Scientist: The target is N-(5'-phosphoribosyl)anthranilate isomerase from Rhodobacterales.

Target sequence: MCKAGGMKDMPLPISPDRWLGHLFASRAAASGGVVRRSTRDIERIVGRERFLAELDRRGFRAVENAGQIIVFCNRDAVRILR

Starting nanobody, numbered sequentially along the chain: EVQLVESGGGLVQAGGSLRLSCAASGFTVSTASSYWYRQAPGKEREWVAAIVPNGDTIYADSVKGRFTISRDNSKNTVYLQMNSLKPEDTAVYYCNVKIHVGGWIREDYWGQGTQVTVSS

Co-folded model of the target and the binder:
């Protein structure tokens, strides 16, 4: 074995597609639960339009609050209680 | 005023090809996300494809490898190239754009739809 997967074998910076795949493959997302991510990270890594298009493809609803995006990883209606 | 006009639908044999056009006015297509949806009789409207401002494209699994969404900024037009058509692709196809009005809020605009019928 020549070399372990060290620094010089590191893959390129995470792509929007890999970041989105990892997010929506998480246990919370895969079970139809709720995930939360920094608005700033989404903007920097994925971009607003690509992220919203991914939500549209999946049929997920989302809200922004205090610098965070909260995604409901299911297709059920969301009711605002107050 | 934002307007979207679809064209290019029609009757085609299975295995054939069609290109749908969505001519836009009242905004610049390169600044918005553009979508194609379709709806077969008695079924819910189905998301088909999207192109976002940076040019990234996303497809429904049922059309990957057969359909291509694109845009021509000089004509302010979005296209859906549909190859290897199947009877299951029979539907009214709708152009949709989502335009930001502030922050993360988007307004939806829809065209009138164009019928695609694929015969066996």
């Amino acid at each position: 074995m020549c070399k372990a997967g060290g620094m010089k074998d590191m893959p390129l910076p995470i792509s929007p597609d890999r970041w989105l795949g990892h997010l929506f493959a998480s246990r919370a997302a895969a079970s139809g639960g709720v995930v939360r991510r920094s608005t700033r990270d989404i903007e920097r890594i994925v971009g607003r339009e690509r992220f919203l298009a991914e939500l549209d493809r999946r049929g997920f609803r989302a809200v922004e609050n205090a610098g965070q995006i909260i995604v409901f990883c299911n297709r059920d209606a969301v009711r605002i209680l107050r | 005023e934002v307007q979207l006009v679809e064209s290019g639908g029609g009757l085609v044999q299975a295995g054939g090809s069609l290109r749908l056009s969505c001519a836009a006015s009242g905004f610049t297509v390169s600044t918005a996300s553009s979508y194609w949806y379709r709806q077969a009789p008695g079924k819910e409207r189905e998301w088909v494809a999207a192109i976002v401002p940076n040019g990234d494209t996303i497809y429904a699994d049922s059309v990957k490898g057969r359909f291509t969404i694109s845009r021509d900024n000089s004509k302010n037009t979005v296209y859906l190239q549909m190859n290897s058509l199947k009877p299951e692709d029979t539907a009214v196809y709708y152009c949709n754009v989502k335009i930001h009005v502030g922050g993360w809020i988007r307004e939806d605009y829809w065209g009138q739809g164009t019928q695609v019928t694929v015969s066996s």

All structures and outcomes here are computed predictions, with no experimental confirmation.

What does I58W do in the binder's CDR2?

Colleague: Predicted affinity falls. I58 packs against the target's R50 and A53, whereas tryptophan keeps only R50, and the binder's Y35 also loses A53. The bulky ring probably fits this helix face poorly.

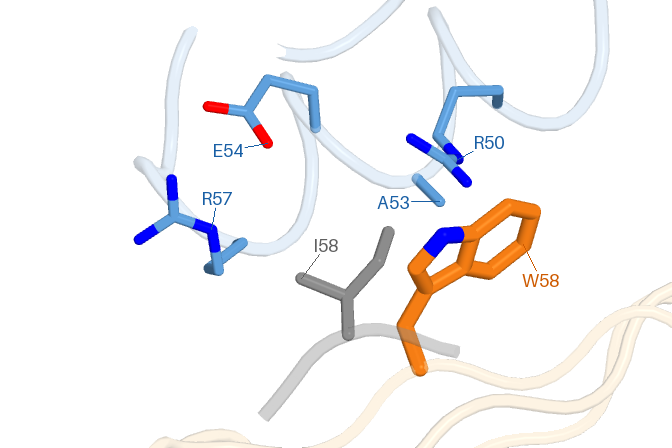
I58W near target R50, A53, E54 and R57, with the old side chain gray, the new one orange and target residues blue. Here and below, any dashes link polar atoms that lie close in one sampled model; the text follows the consensus of the predictions, so the two can differ.

Scientist: What about I58T together with W104R in CDR3?

Colleague: Predicted binding is far weaker, and the mutant has no reliable placement. W104 normally lies against target T39, E43, R48, L52 and I69. Both edits remove hydrophobic surface, but their effects cannot be separated.

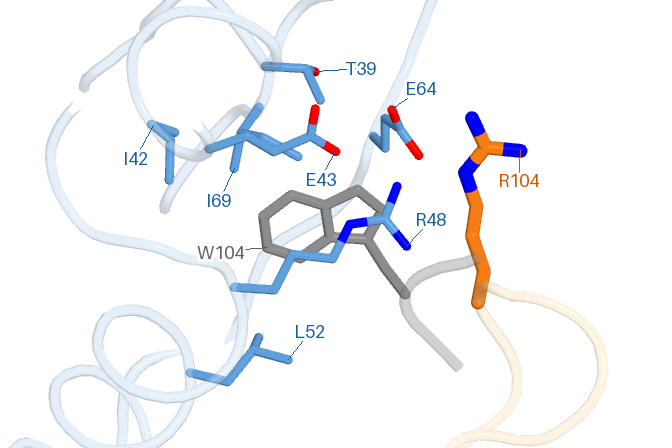
W104R laid onto the earlier pose, among target T39, I42, E43, R48, L52, E64 and I69.

Scientist: And V52I in CDR2?

Colleague: It is computed to be favorable. Valine touches target E49, while isoleucine reaches R50 as well. Its extra carbon likely rests against the nonpolar stems of these charged side chains. This mutant becomes the working design.

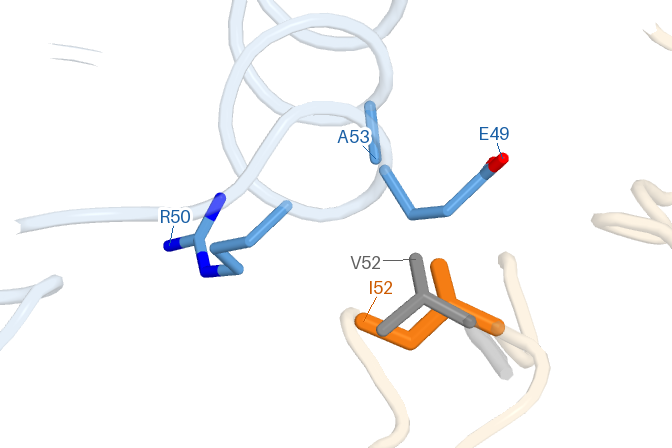
V52I beside target E49, R50 and A53.

Scientist: How does W104H compare with that?

Colleague: Predicted affinity drops. In the working design, tryptophan adds a hydrogen bond with target E43 to its broad packing. Histidine makes no lasting contact, and the binder's G103 loses its backbone hydrogen bond to target R48. The smaller, more polar ring seems unable to fill the site.

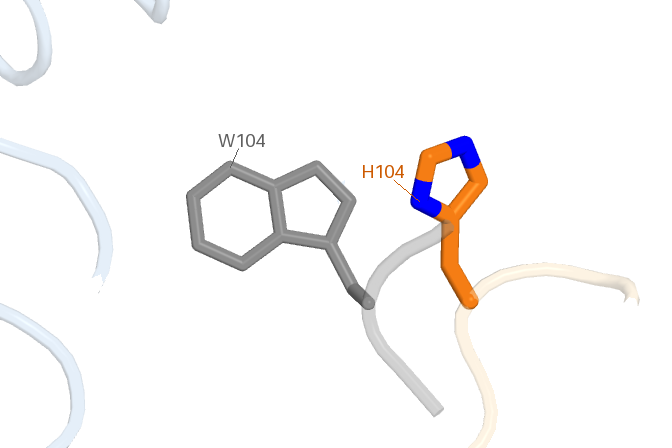
W104H with the old binder laid onto the new pose, and no target residue near enough to draw.

Scientist: Suppose I58P is combined with R106K in CDR3?

Colleague: The pair is computed to be very unfavorable, leaving the pose uncertain. Beforehand, I58 touches target R50, and R106 packs on target L52 and forms a salt bridge with D56. Proline may distort the backbone and lysine has less reach, but either edit could be responsible.

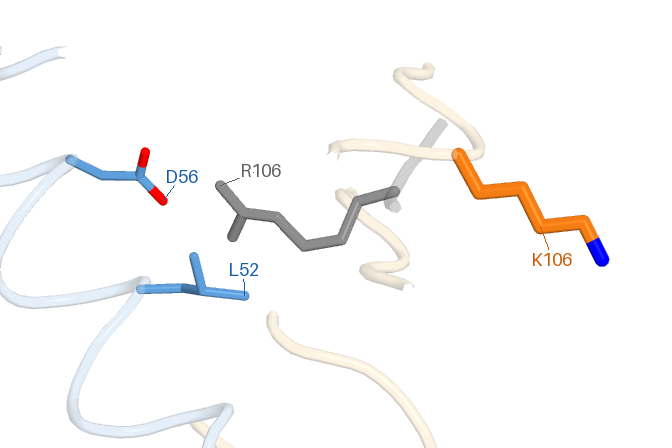
R106K laid onto the earlier pose, near target L52 and D56.

Scientist: What happens with W104S?

Colleague: Predicted binding is weaker. Serine forms a hydrogen bond with target E64, but tryptophan's contacts disappear, along with the bond from binder G103 to target R48. A small polar contact apparently cannot replace so much buried surface.

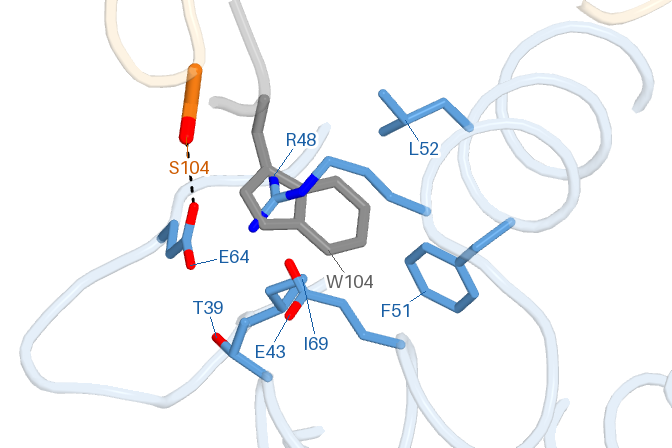
W104S with target T39, E43, R48, F51, L52, E64 and I69.

Scientist: How about I58L with I99K in CDR3?

Colleague: Predicted affinity rises. Where isoleucine touches only target R50, leucine spans R50, A53 and R57. Position 99 has no stable target contact before or after. Leucine's different branching is a plausible explanation, though an indirect effect of K99 remains possible. Both edits join the working design.

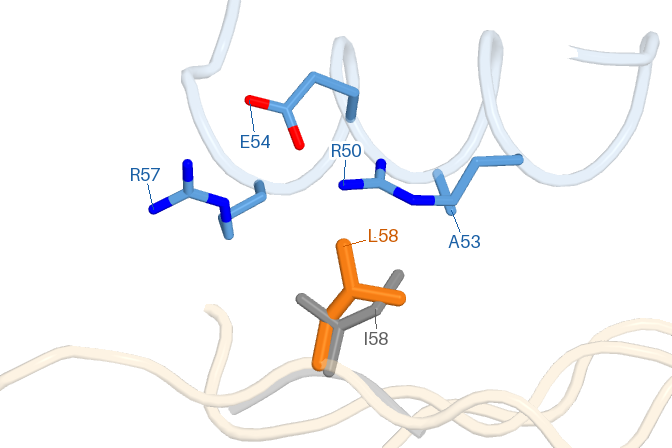
I58L beside target R50, A53, E54 and R57.

Scientist: What does Y35F do in CDR1?

Colleague: Predicted binding is much weaker. Tyrosine packs on target A53 and D56 and hydrogen-bonds to D56. Phenylalanine, lacking the hydroxyl, sits against D56 and R57, and the pose shifts. Binder Y37 and H100 gain hydrogen bonds, but S33 loses target E49, L58 loses R57 and W104 loses T39. A wholly nonpolar ring may be a poor neighbor for the aspartate.

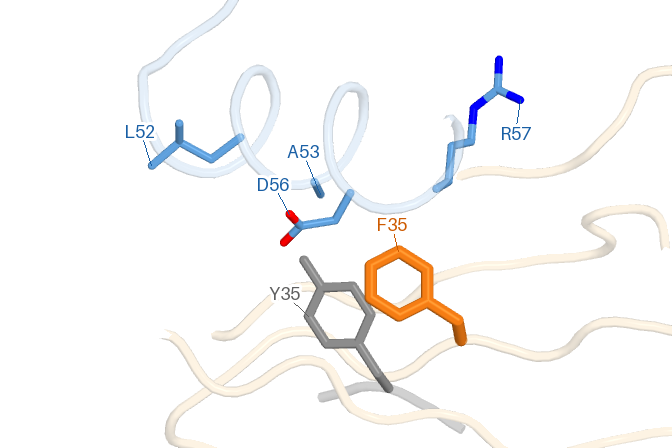
Y35F near target L52, A53, D56 and R57.

Scientist: And I52N?

Colleague: It is computed to be strongly unfavorable, with no dependable pose. Asparagine is similar in size to isoleucine but polar, which suggests that the packing against target E49 and R50 needs a hydrophobic side chain.

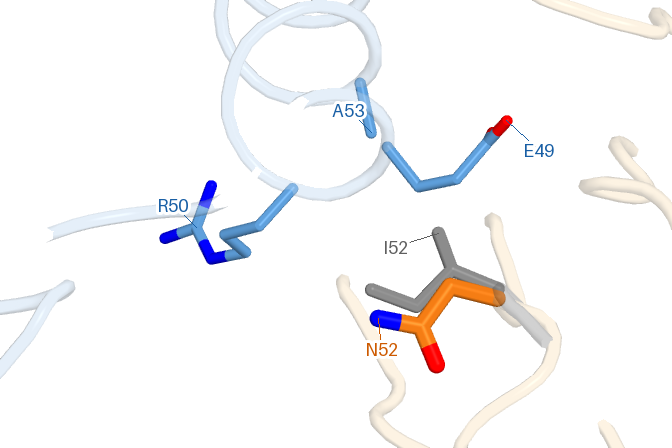
I52N laid onto the earlier pose, beside target E49, R50 and A53.

Scientist: What if Y35K and L58F come together?

Colleague: Predicted affinity falls. K35 forms a salt bridge with target D56 but gives up A53. Binder R106 switches its salt bridge from D56 to E49, and W104 gains target I42. F58 keeps only R50, losing A53 and R57. That echoes tryptophan at 58, although neither edit is isolated here.

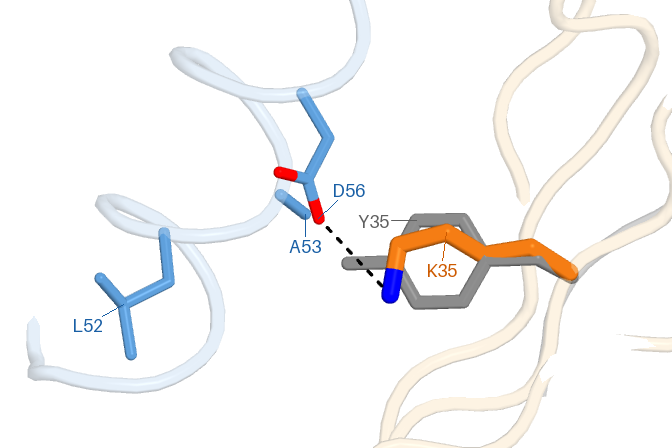
Y35K near target L52, A53 and D56.

Scientist: How does L58M fare?

Colleague: Predicted binding is essentially unchanged. Methionine covers target R50, A53 and R57 just as leucine does, so a flexible hydrophobic chain seems to serve equally well. The working design keeps leucine.

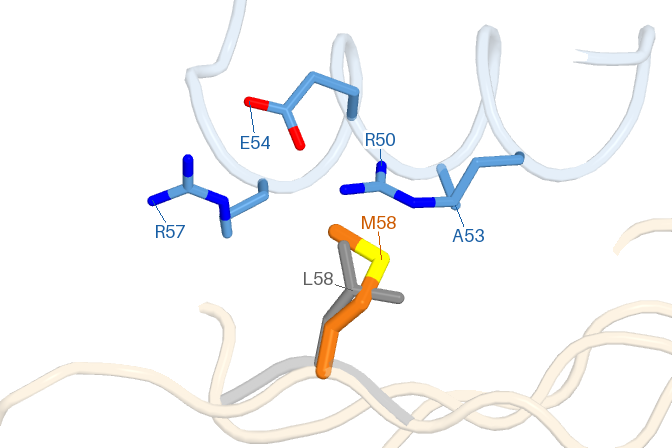
L58M beside target R50, A53, E54 and R57.

Scientist: And Y35N?

Colleague: Predicted binding is stronger, and this mutant becomes the working design. Asparagine only grazes target D56, giving up tyrosine's packing and hydrogen bond. Meanwhile, binder W104 gains target I42, and R106 trades D56 for E49. A small polar residue may let CDR3 settle better, but the same shifts appear with Y35K and L58F, so the contacts do not fully explain the gain.

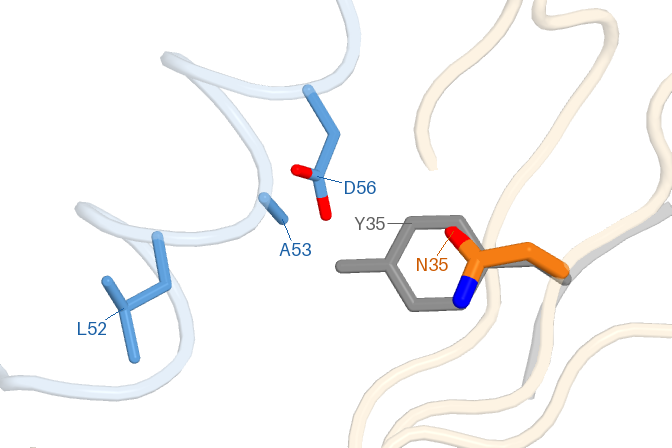
Y35N near target L52, A53 and D56.

Scientist: What about W104L?

Colleague: Predicted affinity falls sharply. Tryptophan now contacts target T39, I42, E43, R48, F51, L52 and I69, while leucine merely brushes E64. Binder R106 also leaves L52 and moves from E49 back to D56. Hydrophobicity alone seems insufficient without the broad indole ring and its hydrogen bond donor.

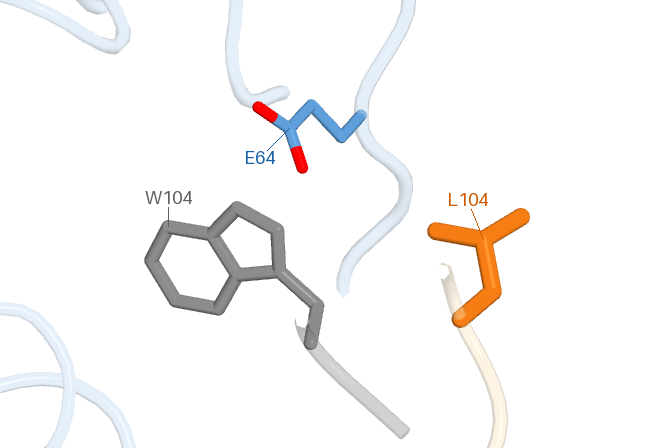
W104L with the old binder laid onto the new pose, near target E64.

Scientist: Does V29I in CDR1 change anything?

Colleague: It is computed to be about neutral and is not kept. Neither side chain has a persistent target contact. Binder S33 loses its hydrogen bond to target E49, and R106 swaps E49 for D56, suggesting that these polar contacts can rearrange at little cost.

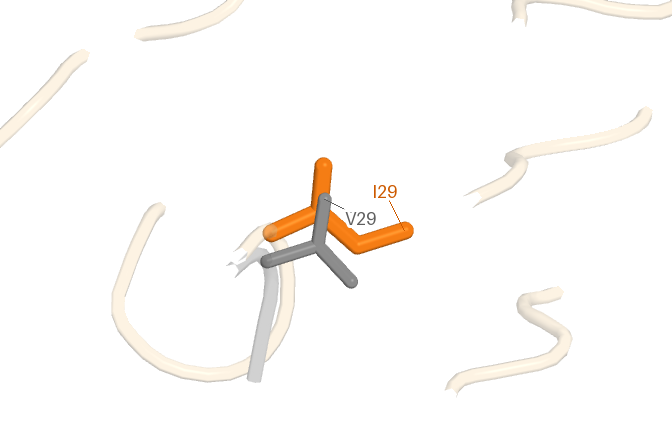
V29I, with no target residue near enough to draw.

Scientist: What happens if I52V restores the original valine?

Colleague: Predicted binding is far weaker. Valine keeps target E49 but loses R50. Binder W104 also loses target I42 and F51, and R106 returns to D56. The extra carbon at 52 may therefore help seat CDR3 too.

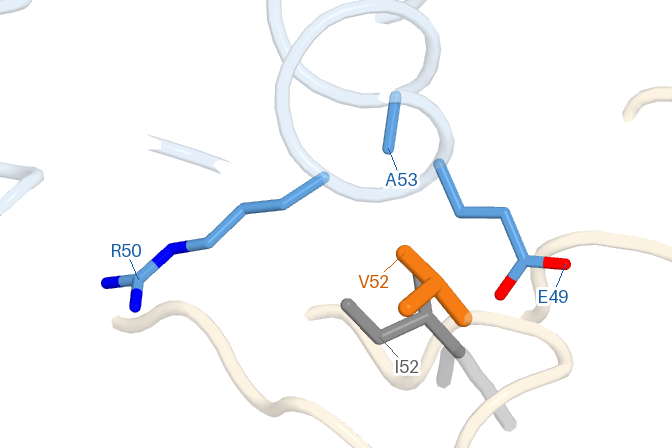
I52V beside target E49, R50 and A53.

Scientist: And I52V together with L58I?

Colleague: The combination is computed to be very unfavorable, and the binder cannot be placed with confidence. In the working design, I52 covers target E49 and R50, and L58 covers R50 and A53. I52V is already costly alone, so the share due to L58I is unclear.

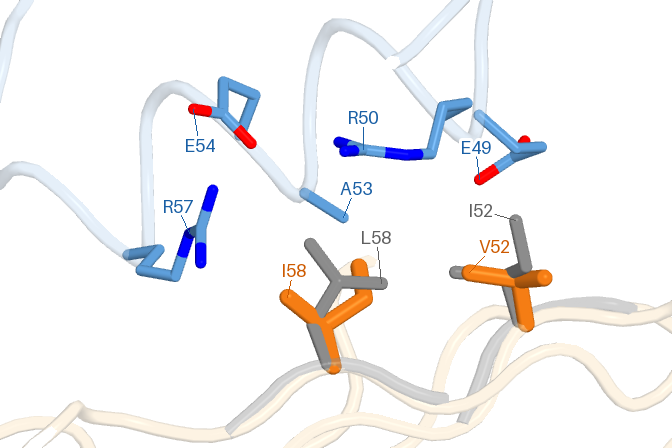
L58I and I52V laid onto the earlier pose, near target E49, R50, A53, E54 and R57.

Scientist: What does R106K do alone?

Colleague: Predicted affinity drops steeply. Arginine forms a salt bridge with target E49 and packs on L52, whereas lysine holds no consistent contact despite having the same charge. Arginine's reach and flat guanidinium group probably matter.

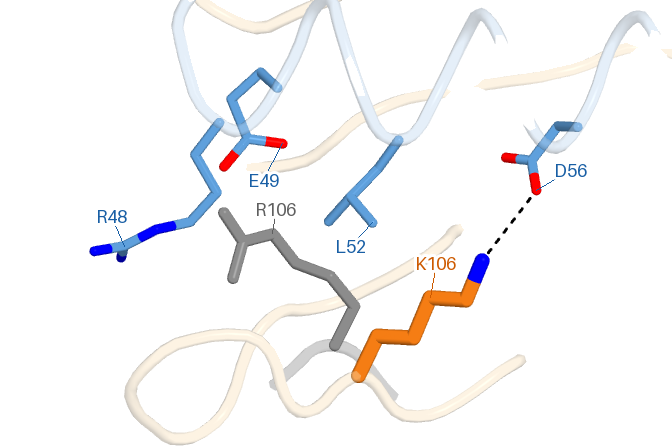
R106K near target R48, E49, L52 and D56.

Scientist: Which design is best overall?

Colleague: The working design carrying Y35N, V52I, I58L and I99K. Its predicted binding is far stronger than at the start, and its interface is modelled with confidence.

Final sequence: EVQLVESGGGLVQAGGSLRLSCAASGFTVSTASSNWYRQAPGKEREWVAAIIPNGDTLYADSVKGRFTISRDNSKNTVYLQMNSLKPEDTAVYYCNVKKHVGGWIREDYWGQGTQVTVSS

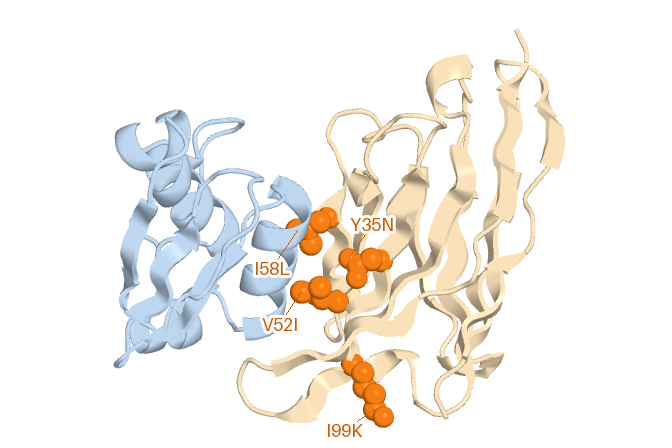
The final complex, with the target pale blue, the binder pale orange and side chains that differ from the start as orange spheres.

Scientist: So what does this target want from a binder?

Colleague: The predictions favor tryptophan at binder position 104, packed among target T39, I42, E43, R48, F51, L52 and I69 and hydrogen-bonded to E43. They favor arginine at 106, resting on target L52 and pairing with E49 or D56. In CDR2, they favor hydrophobic side chains along the charged helix: isoleucine at 52 against target E49 and R50, and leucine or methionine at 58 against R50 and A53. At 35, small, polar asparagine does best.

Binder S33 and P53 at target E49, K98 at D56, and W47 at D56 and R57 complete the modelled interface, though no edit tests them. The predictions argue against smaller residues at 104, lysine at 106, valine or asparagine at 52, phenylalanine at 35 and bulky aromatic rings at 58.